Mutations in a minibinder against Xenopus laevis cystatin-A

The site on cystatin-A from Xenopus laevis sets an acidic helix beside strands bearing aromatic, aliphatic and histidine side chains. A binder must therefore cover nonpolar surface while replacing the water it displaces from charged and polar groups. The binder here has 64 residues and presents two helices joined by a loop. All structures, and all verdicts on whether binding strengthens, weakens or holds, come from computation rather than measurement.

Target sequence: MSEWSETEPATPDIQDMIDELKPELERLSGTSFDHLHAVSYRMKHGSDAHTYLIKAHAPPNEFIHISLSLHGSHREVAPPQTGKTEDDPLEPY

Starting binder: QTLAEAYARYLRAYDLYTFLALKRQRGELSEAHEATYERAQDYVYGNAEEMQAVGRRLKRAAAQ

The predicted pose of the binder on its target:
């Protein structure tokens, strides 16, 4: 479980996570999003931290990559990578 | 559904639950997600012992 998964289609759990993250993602990017649609994700479940990389569609034409790390009772969200396309691969950053 | 897939689903639910629980403890959970929190909580608590055992089995198999 210490390896990054393959890219998988987003699930309702992933959508729920980014819905709750949306205000923080807006603060970190300086962008207002009407809605973020989870598209796909990769996960890494290490011994100390669980990390998700998430591709989301921000209508009309933007894709962003989100990095969420969970460390016990704490979470860290990296500044999202904006200006992505549908085809950009999910890579750790 | 395979054991690996079931375990991955459990881990996502666990991560969702812990993320929402922290927000709820701080009074920051949106009203729209109260039901989501309760479902995630119920799923995690109802499956914790079984899925921890599955996780150990999968970790052993991956080490071979």
């Amino acid at each position: 479980m210490s390896e990054w998964s393959e890219t998988e289609p987003a699930t309702p759990d992933i959508q729920d996570m980014i819905d709750e993250l949306k205000p923080e993602l807006e603060r970190l990017s300086g962008t207002s999003f009407d809605h973020l649609h989870a598209v796909s994700y990769r996960m890494k479940h290490g011994s100390d931290a669980h990390t998700y990389l998430i591709k989301a569609h921000a209508p009309p034409n933007e894709f962003i990559h989100i990095s969420l790390s969970l460390h016990g009772s704490h979470r860290e969200v990296a500044p999202p990578q904006t200006g992505k396309t549908e085809d950009d691969p999910l890579e750790p950053y | 559904q395979t054991l690996a897939e079931a375990y991955a689903r459990y881990l996502r639910a666990y991560d969702l639950y812990t993320f929402l629980a922290l927000k709820r403890q701080r009074g920051e959970l949106s009203e729209a997600h109260e039901a989501t929190y309760e479902r995630a909580q119920d799923y995690v608590y109802g499956n914790a012992e079984e899925m921890q055992a599955v996780g150990r089995r999968l970790k052993r198999a991956a080490a071979q």

In the starting model, the binder's first helix spans the site, with D15 hydrogen-bonded to target H45, H50 and Y52, and F19 against target M17, E20, L21 and R75. Its loop and second helix border the target's acidic helix. Each mutant is compared with the parent sequence, meaning the best design up to that point.

1. Y7V in the binder is expected to lower affinity for the target. Y7, early in the first helix, has no persistent target contact, yet the mutant cannot be placed with confidence. The contacts offer no explanation, although valine's poor helix propensity may contribute.

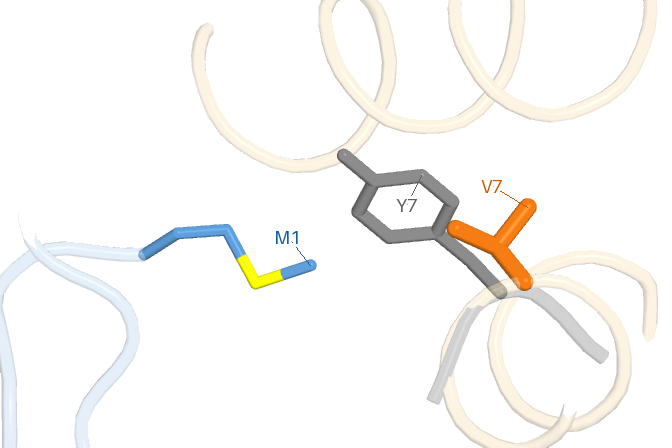
Y7V overlaid on the parent's pose near target M1, with the old side chain gray, the new one orange and target residues blue. Here and below, any dashes link polar atoms that lie close in one sampled model; only those that persist from model to model count as bonds in the text.

2. If the binder is given A8K/L29F, it will likely bind the target worse. In the parent sequence, A8 of the first helix grazes target M43, and loop residue L29 rests against target E20. Both replacements are larger, but with no reliable model of the complex, neither can be singled out.

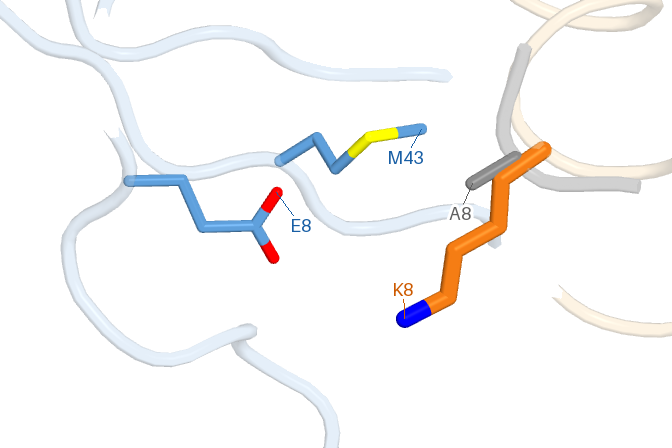
A8K with target E8 and M43.

3. H33K is expected to improve binding greatly. H33, in the second helix, lies against target D19 and E20 and hydrogen-bonds to the latter. Lysine stays near both, reaches target D16, and forms salt bridges with D16 and D19. Its flexible, positively charged side chain probably suits this acidic cluster better than a mostly neutral histidine. This mutant becomes the parent sequence.

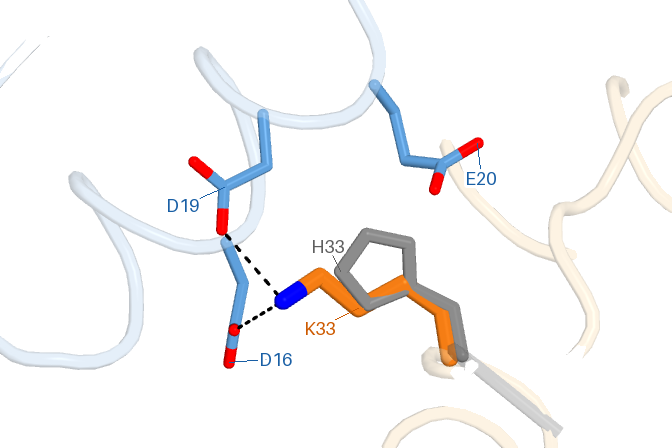
H33K with target D16, D19 and E20.

4. L11V/R12G/F19M, all in the binder's first helix, is expected to lower affinity. V11 shifts from target H45 to M43 and H50, while G12 gives up the arginine's hydrogen bond to target Y41. M19 keeps target M17 and L21 but loses E20, L70 and R75. Binder Y7 gains target H45, but L22, L29 and S30 lose their partners. Reduced coverage and a helix-destabilizing glycine are plausible causes.

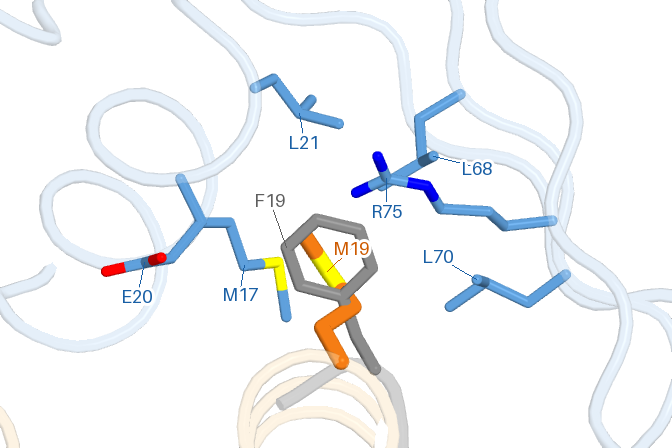
F19M with target M17, E20, L21, L68, L70 and R75.

5. Given D15S/F19Y/E28I, the binder will likely bind much worse, and its placement becomes uncertain. Serine is shorter than D15 and uncharged, so it may fail to reproduce the hydrogen bonds to target H50 and Y52. Tyrosine adds a hydroxyl in the largely nonpolar surroundings of F19, whereas loop residue E28 only brushes target E20. Their separate effects are unresolved.

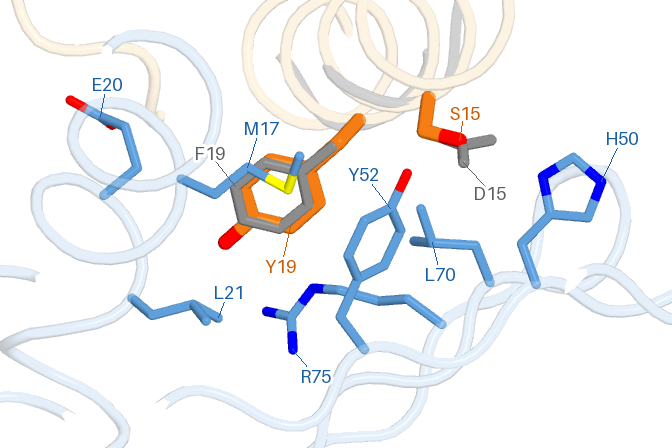
F19Y and D15S overlaid on the parent's pose, with target M17, E20, L21, H50, Y52, L70 and R75.

6. L11W/R12Y/K33N is expected to weaken binding severely. Large rings replace the side chains facing target H45, Y41 and M43, and asparagine removes the charge that paired with target D16 and D19. No dependable pose emerges, so crowding and lost charge pairing both remain possible explanations.

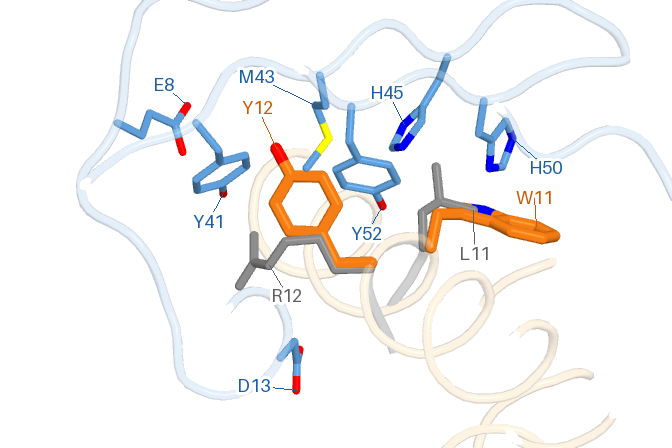
R12Y and L11W overlaid on the parent's pose, with target E8, D13, Y41, M43, H45, H50 and Y52.

7. L16W in the binder is expected to lower affinity sharply. L16 sits in the middle of the first helix, against target D13, D16 and M17. This mutation alone leaves the complex without a credible arrangement, which suggests that an indole is too bulky for the space between the two helices.

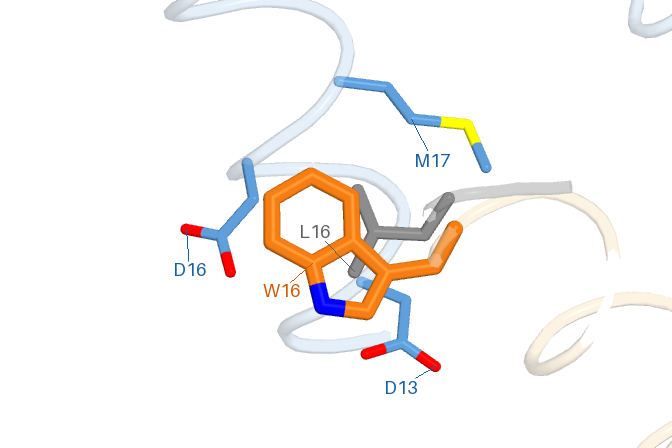
L16W with target D13, D16 and M17.

8. With R12N/L16Y, the binder will likely bind far worse, again without a trustworthy pose. Asparagine may be too short to keep the hydrogen bond from R12 to target Y41, and tyrosine puts another ring at binder position 16. The result is consistent with crowding there but does not isolate it.

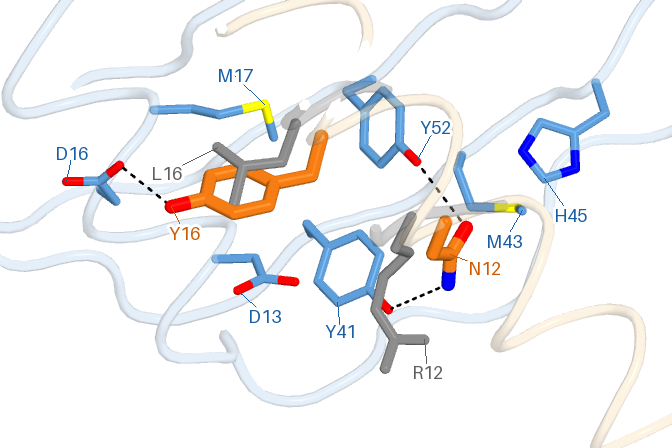
R12N and L16Y with target D13, D16, M17, Y41, M43, H45 and Y52.

9. L16K/K23A is expected to weaken binding greatly. K16 retains the leucine's neighbors and adds salt bridges to target D13 and D16. Farther along the first helix, A23 forfeits the lysine's salt bridge and backbone hydrogen bond to target E20, and binder L20 and T36 also disengage. The new ion pairs may not repay these losses, or the cost of burying a charge.

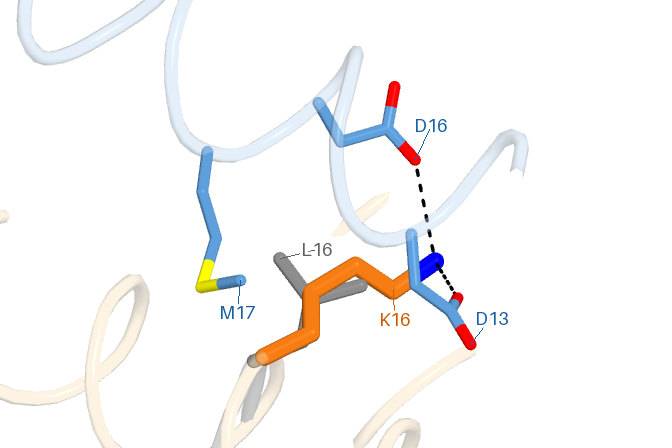
L16K with target D13, D16 and M17.

10. F19Y/L20Y in the binder is expected to lower affinity substantially. F19 occupies the patch around target M17, L21 and L70, and L20 leans on target E20. The mutant's position is poorly defined. Both mutants carrying Y19 fare badly, perhaps because the hydroxyl lacks a partner, but each carries other mutations too.

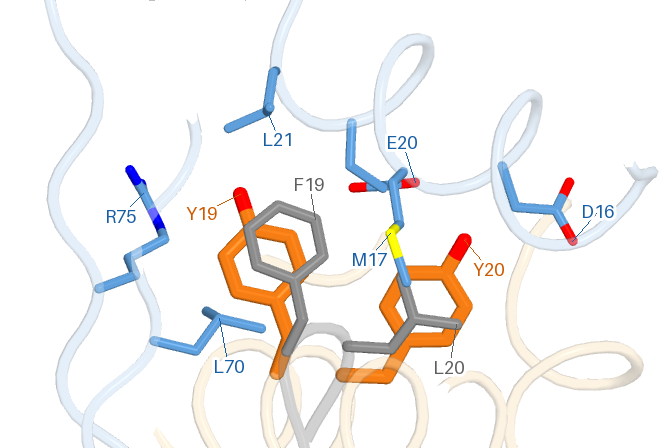
F19Y and L20Y with target D16, M17, E20, L21, L70 and R75.

11. If the binder is given T36K, it will likely bind much worse. T36, in the second helix, touches target D16, and lysine adds a salt bridge to it. However, binder L22 leaves target S73 and binder L29 leaves target E20. One interpretation is that K36 competes with K33 for the same aspartate and disturbs the fit nearby.

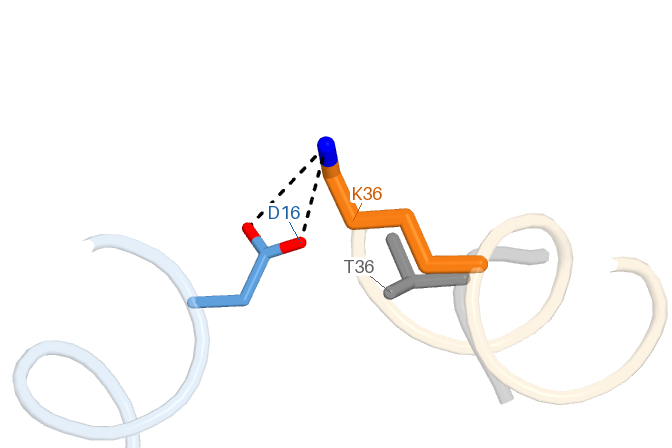
T36K with target D16.

12. R12P/L22V/E28Q is expected to weaken binding markedly. P12 still meets target M43 but loses the hydrogen bond to Y41, V22 falls short of target S73, and Q28 has no lasting partner. Binder F19 and L29 also lose contacts. Proline lacks the backbone amide hydrogen that a helix uses, so distortion of the first helix may contribute.

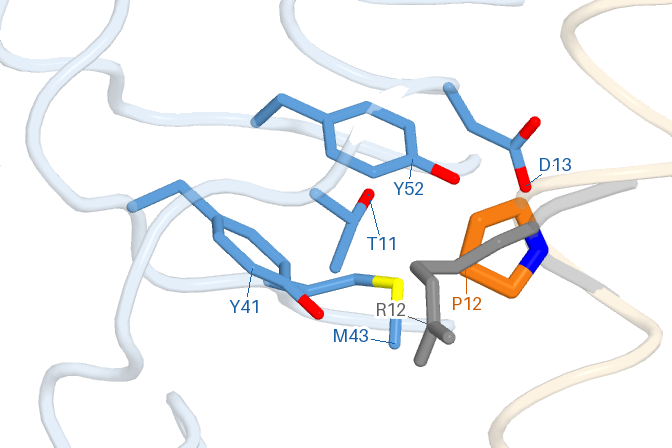
R12P with target T11, D13, Y41, M43 and Y52.

13. S30A/A35G/A53R in the binder is expected to lower affinity considerably. Alanine removes the hydrogen bond from loop residue S30 to target E20, while binder L29 loses E20 and F19 loses target L70. Positions 35 and 53, in the second helix, have no stable target contact before or after, so any effect of theirs is probably indirect.

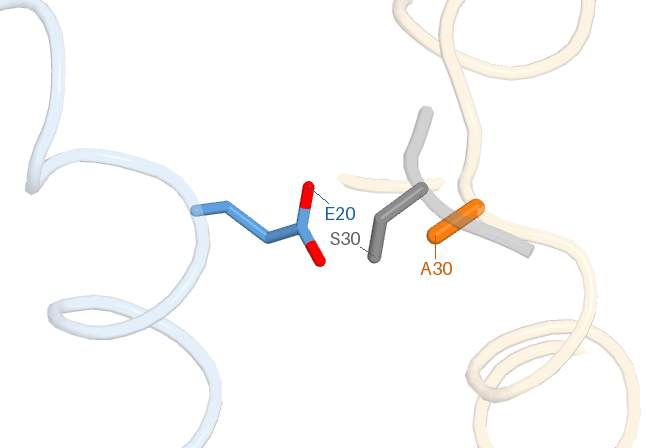
S30A with target E20.

14. Given E28K, the binder will likely bind far worse. The loop glutamate makes only glancing contact with target E20, and reversing its charge might seem suited to an acidic surface. Yet no convincing complex is obtained, a result that the contacts do not account for.

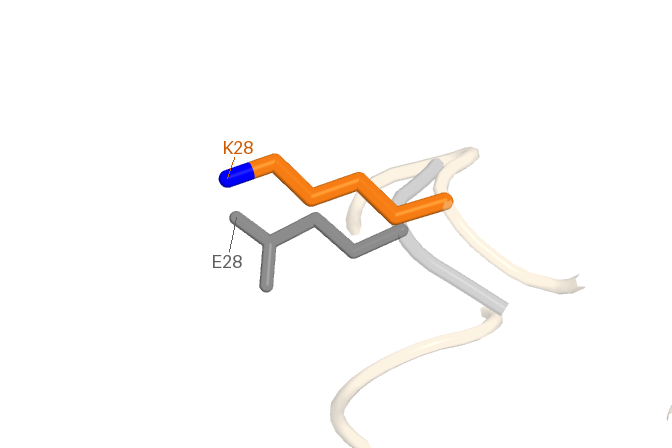
E28K, with no target residue close enough to be drawn.

15. L16Q is expected to leave binding about as is. Glutamine stays against target D13 and D16, hydrogen-bonds to D16 and gives up M17. Binder L11 and R12 gain contacts, while L20, L22 and K23 lose some. Position 16 thus appears to tolerate a neutral polar residue of roughly leucine's size. The parent sequence keeps L16.

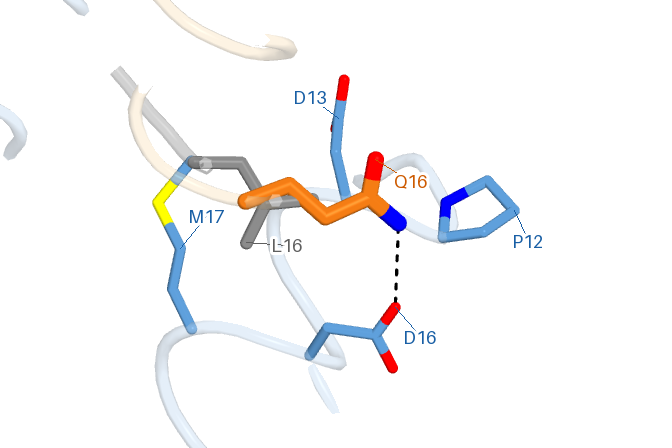
L16Q with target P12, D13, D16 and M17.

16. R12L/D15L/K33P in the binder is expected to leave affinity roughly intact. The pose changes, however: L12 and P33 have no sustained contacts, and L15 merely skims target A10 and P12, away from the aspartate's partners H50 and Y52. The result therefore does not show that the replaced residues are dispensable in the original pose, and the mutations are not retained.

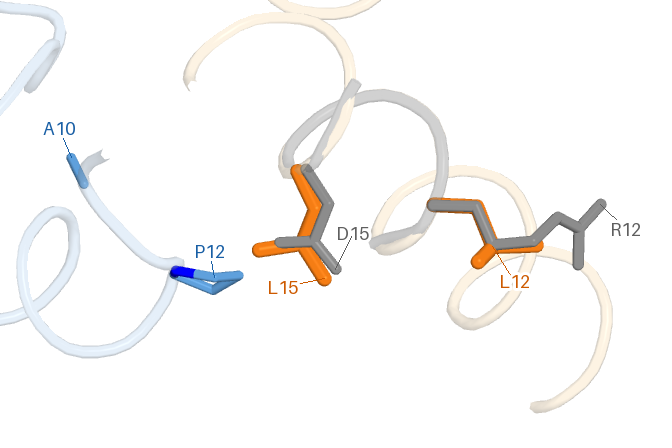
D15L and R12L with target A10 and P12, the parent overlaid on the mutant's pose.

17. If the binder is given A8R/L11Q, it will likely bind the target better. Where alanine had no regular partner, R8 forms a salt bridge with target E8 and lies along M43. Q11 stays against target H45 and adds a hydrogen bond, and binder R12 gains one to target T11. These polar links plausibly secure the start of the first helix, though the credit cannot be divided. This mutant becomes the parent sequence.

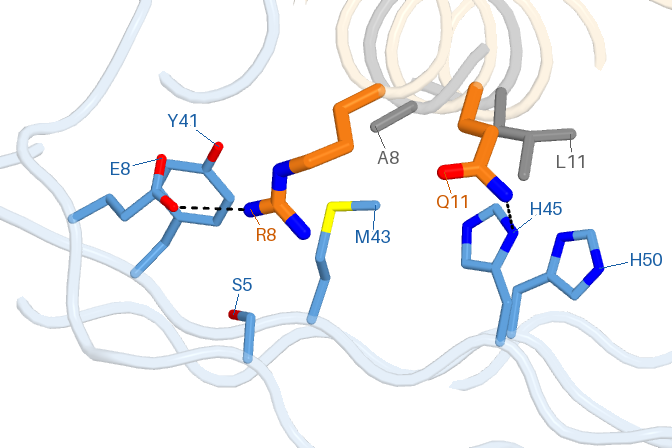
L11Q and A8R with target S5, E8, Y41, M43, H45 and H50.

18. R12T/K33R is expected to weaken binding greatly. T12 trades hydrogen bonds to target T11 and Y41, and a salt bridge to D13, for close contact with D13, I14 and Y52. R33 pairs with target E20 instead of D16 and D19. Binder D15 also loses its hydrogen bond to target H45, and K23 its bond to the E20 backbone. Either mutation could be responsible.

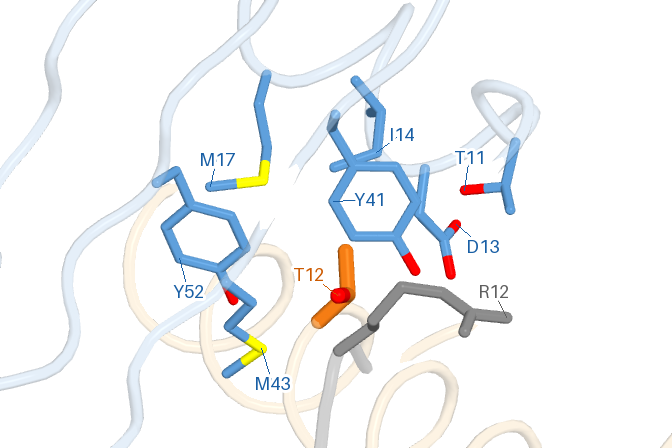
R12T with target T11, D13, I14, M17, Y41, M43 and Y52.

19. Q11L/R12T/F19M in the binder is expected to raise affinity. The restored L11 gives up a hydrogen bond but covers target M43, H45 and H50, and binder Y7 joins it at H45. T12 again nestles against target D13, I14 and Y52. M19 keeps target M17, E20 and L21 while releasing L68, L70 and R75. Closer nonpolar packing near the strands may outweigh the lost polar bonds. T12 and M19 each appeared in a poorer mutant, so their value probably depends on context, perhaps including K33 in the case of T12. All three mutations are retained.

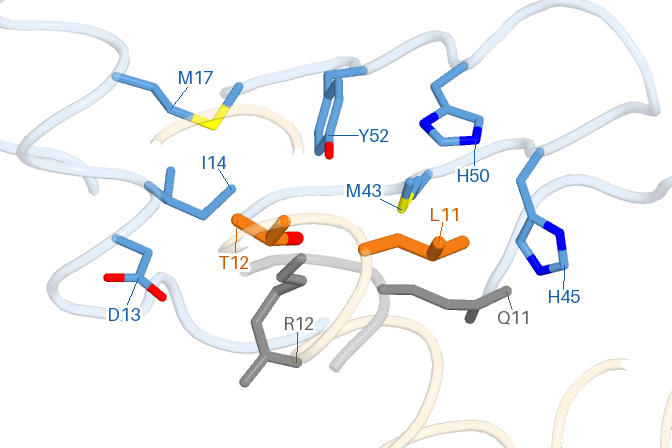
R12T and Q11L with target D13, I14, M17, M43, H45, H50 and Y52.

The best design overall is mutant 19, which differs from the start by A8R/R12T/F19M/H33K. It is predicted to bind far better than the starting binder, with a confidently modelled interface.

Final binder: QTLAEAYRRYLTAYDLYTMLALKRQRGELSEAKEATYERAQDYVYGNAEEMQAVGRRLKRAAAQ

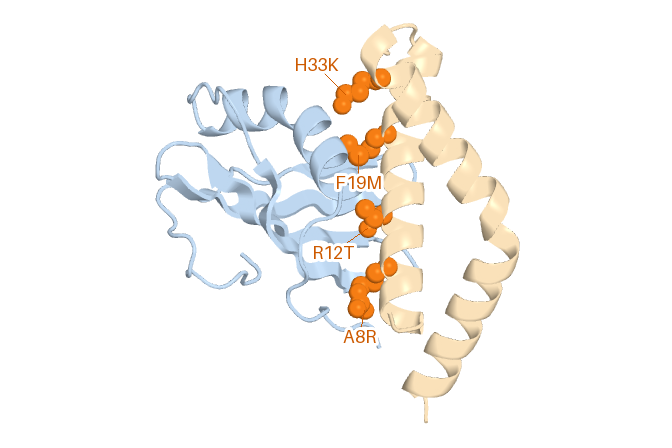
The final complex, with the target pale blue, the binder pale orange and side chains that differ from the start as orange spheres.

The predictions favor a first helix that fits closely along the site, flanked by well-placed positive charges. Toward the target's strands and neighboring loop, the favored binder has arginine at 8 for target E8, leucine at 11 over M43, H45 and H50, and aspartate at 15 hydrogen-bonded to H50 and Y52. Threonine at 12 and methionine at 19, supported only in combination, fill the spaces by target I14 and by M17 and L21. Position 16 needs moderate size, as in leucine or glutamine. Along the acidic helix, binder K23 pairs with target E20, and K33, the only gain isolated by a single mutation, pairs with target D19.

The predictions disfavor bulky rings at binder position 16, valine at 7, and lysine at 28 or 36. With less certainty, they also argue against tyrosine at 19, glycine or proline at 12, and replacing K33. Positive charge is favored only at particular positions, since a new salt bridge can accompany weaker predicted binding.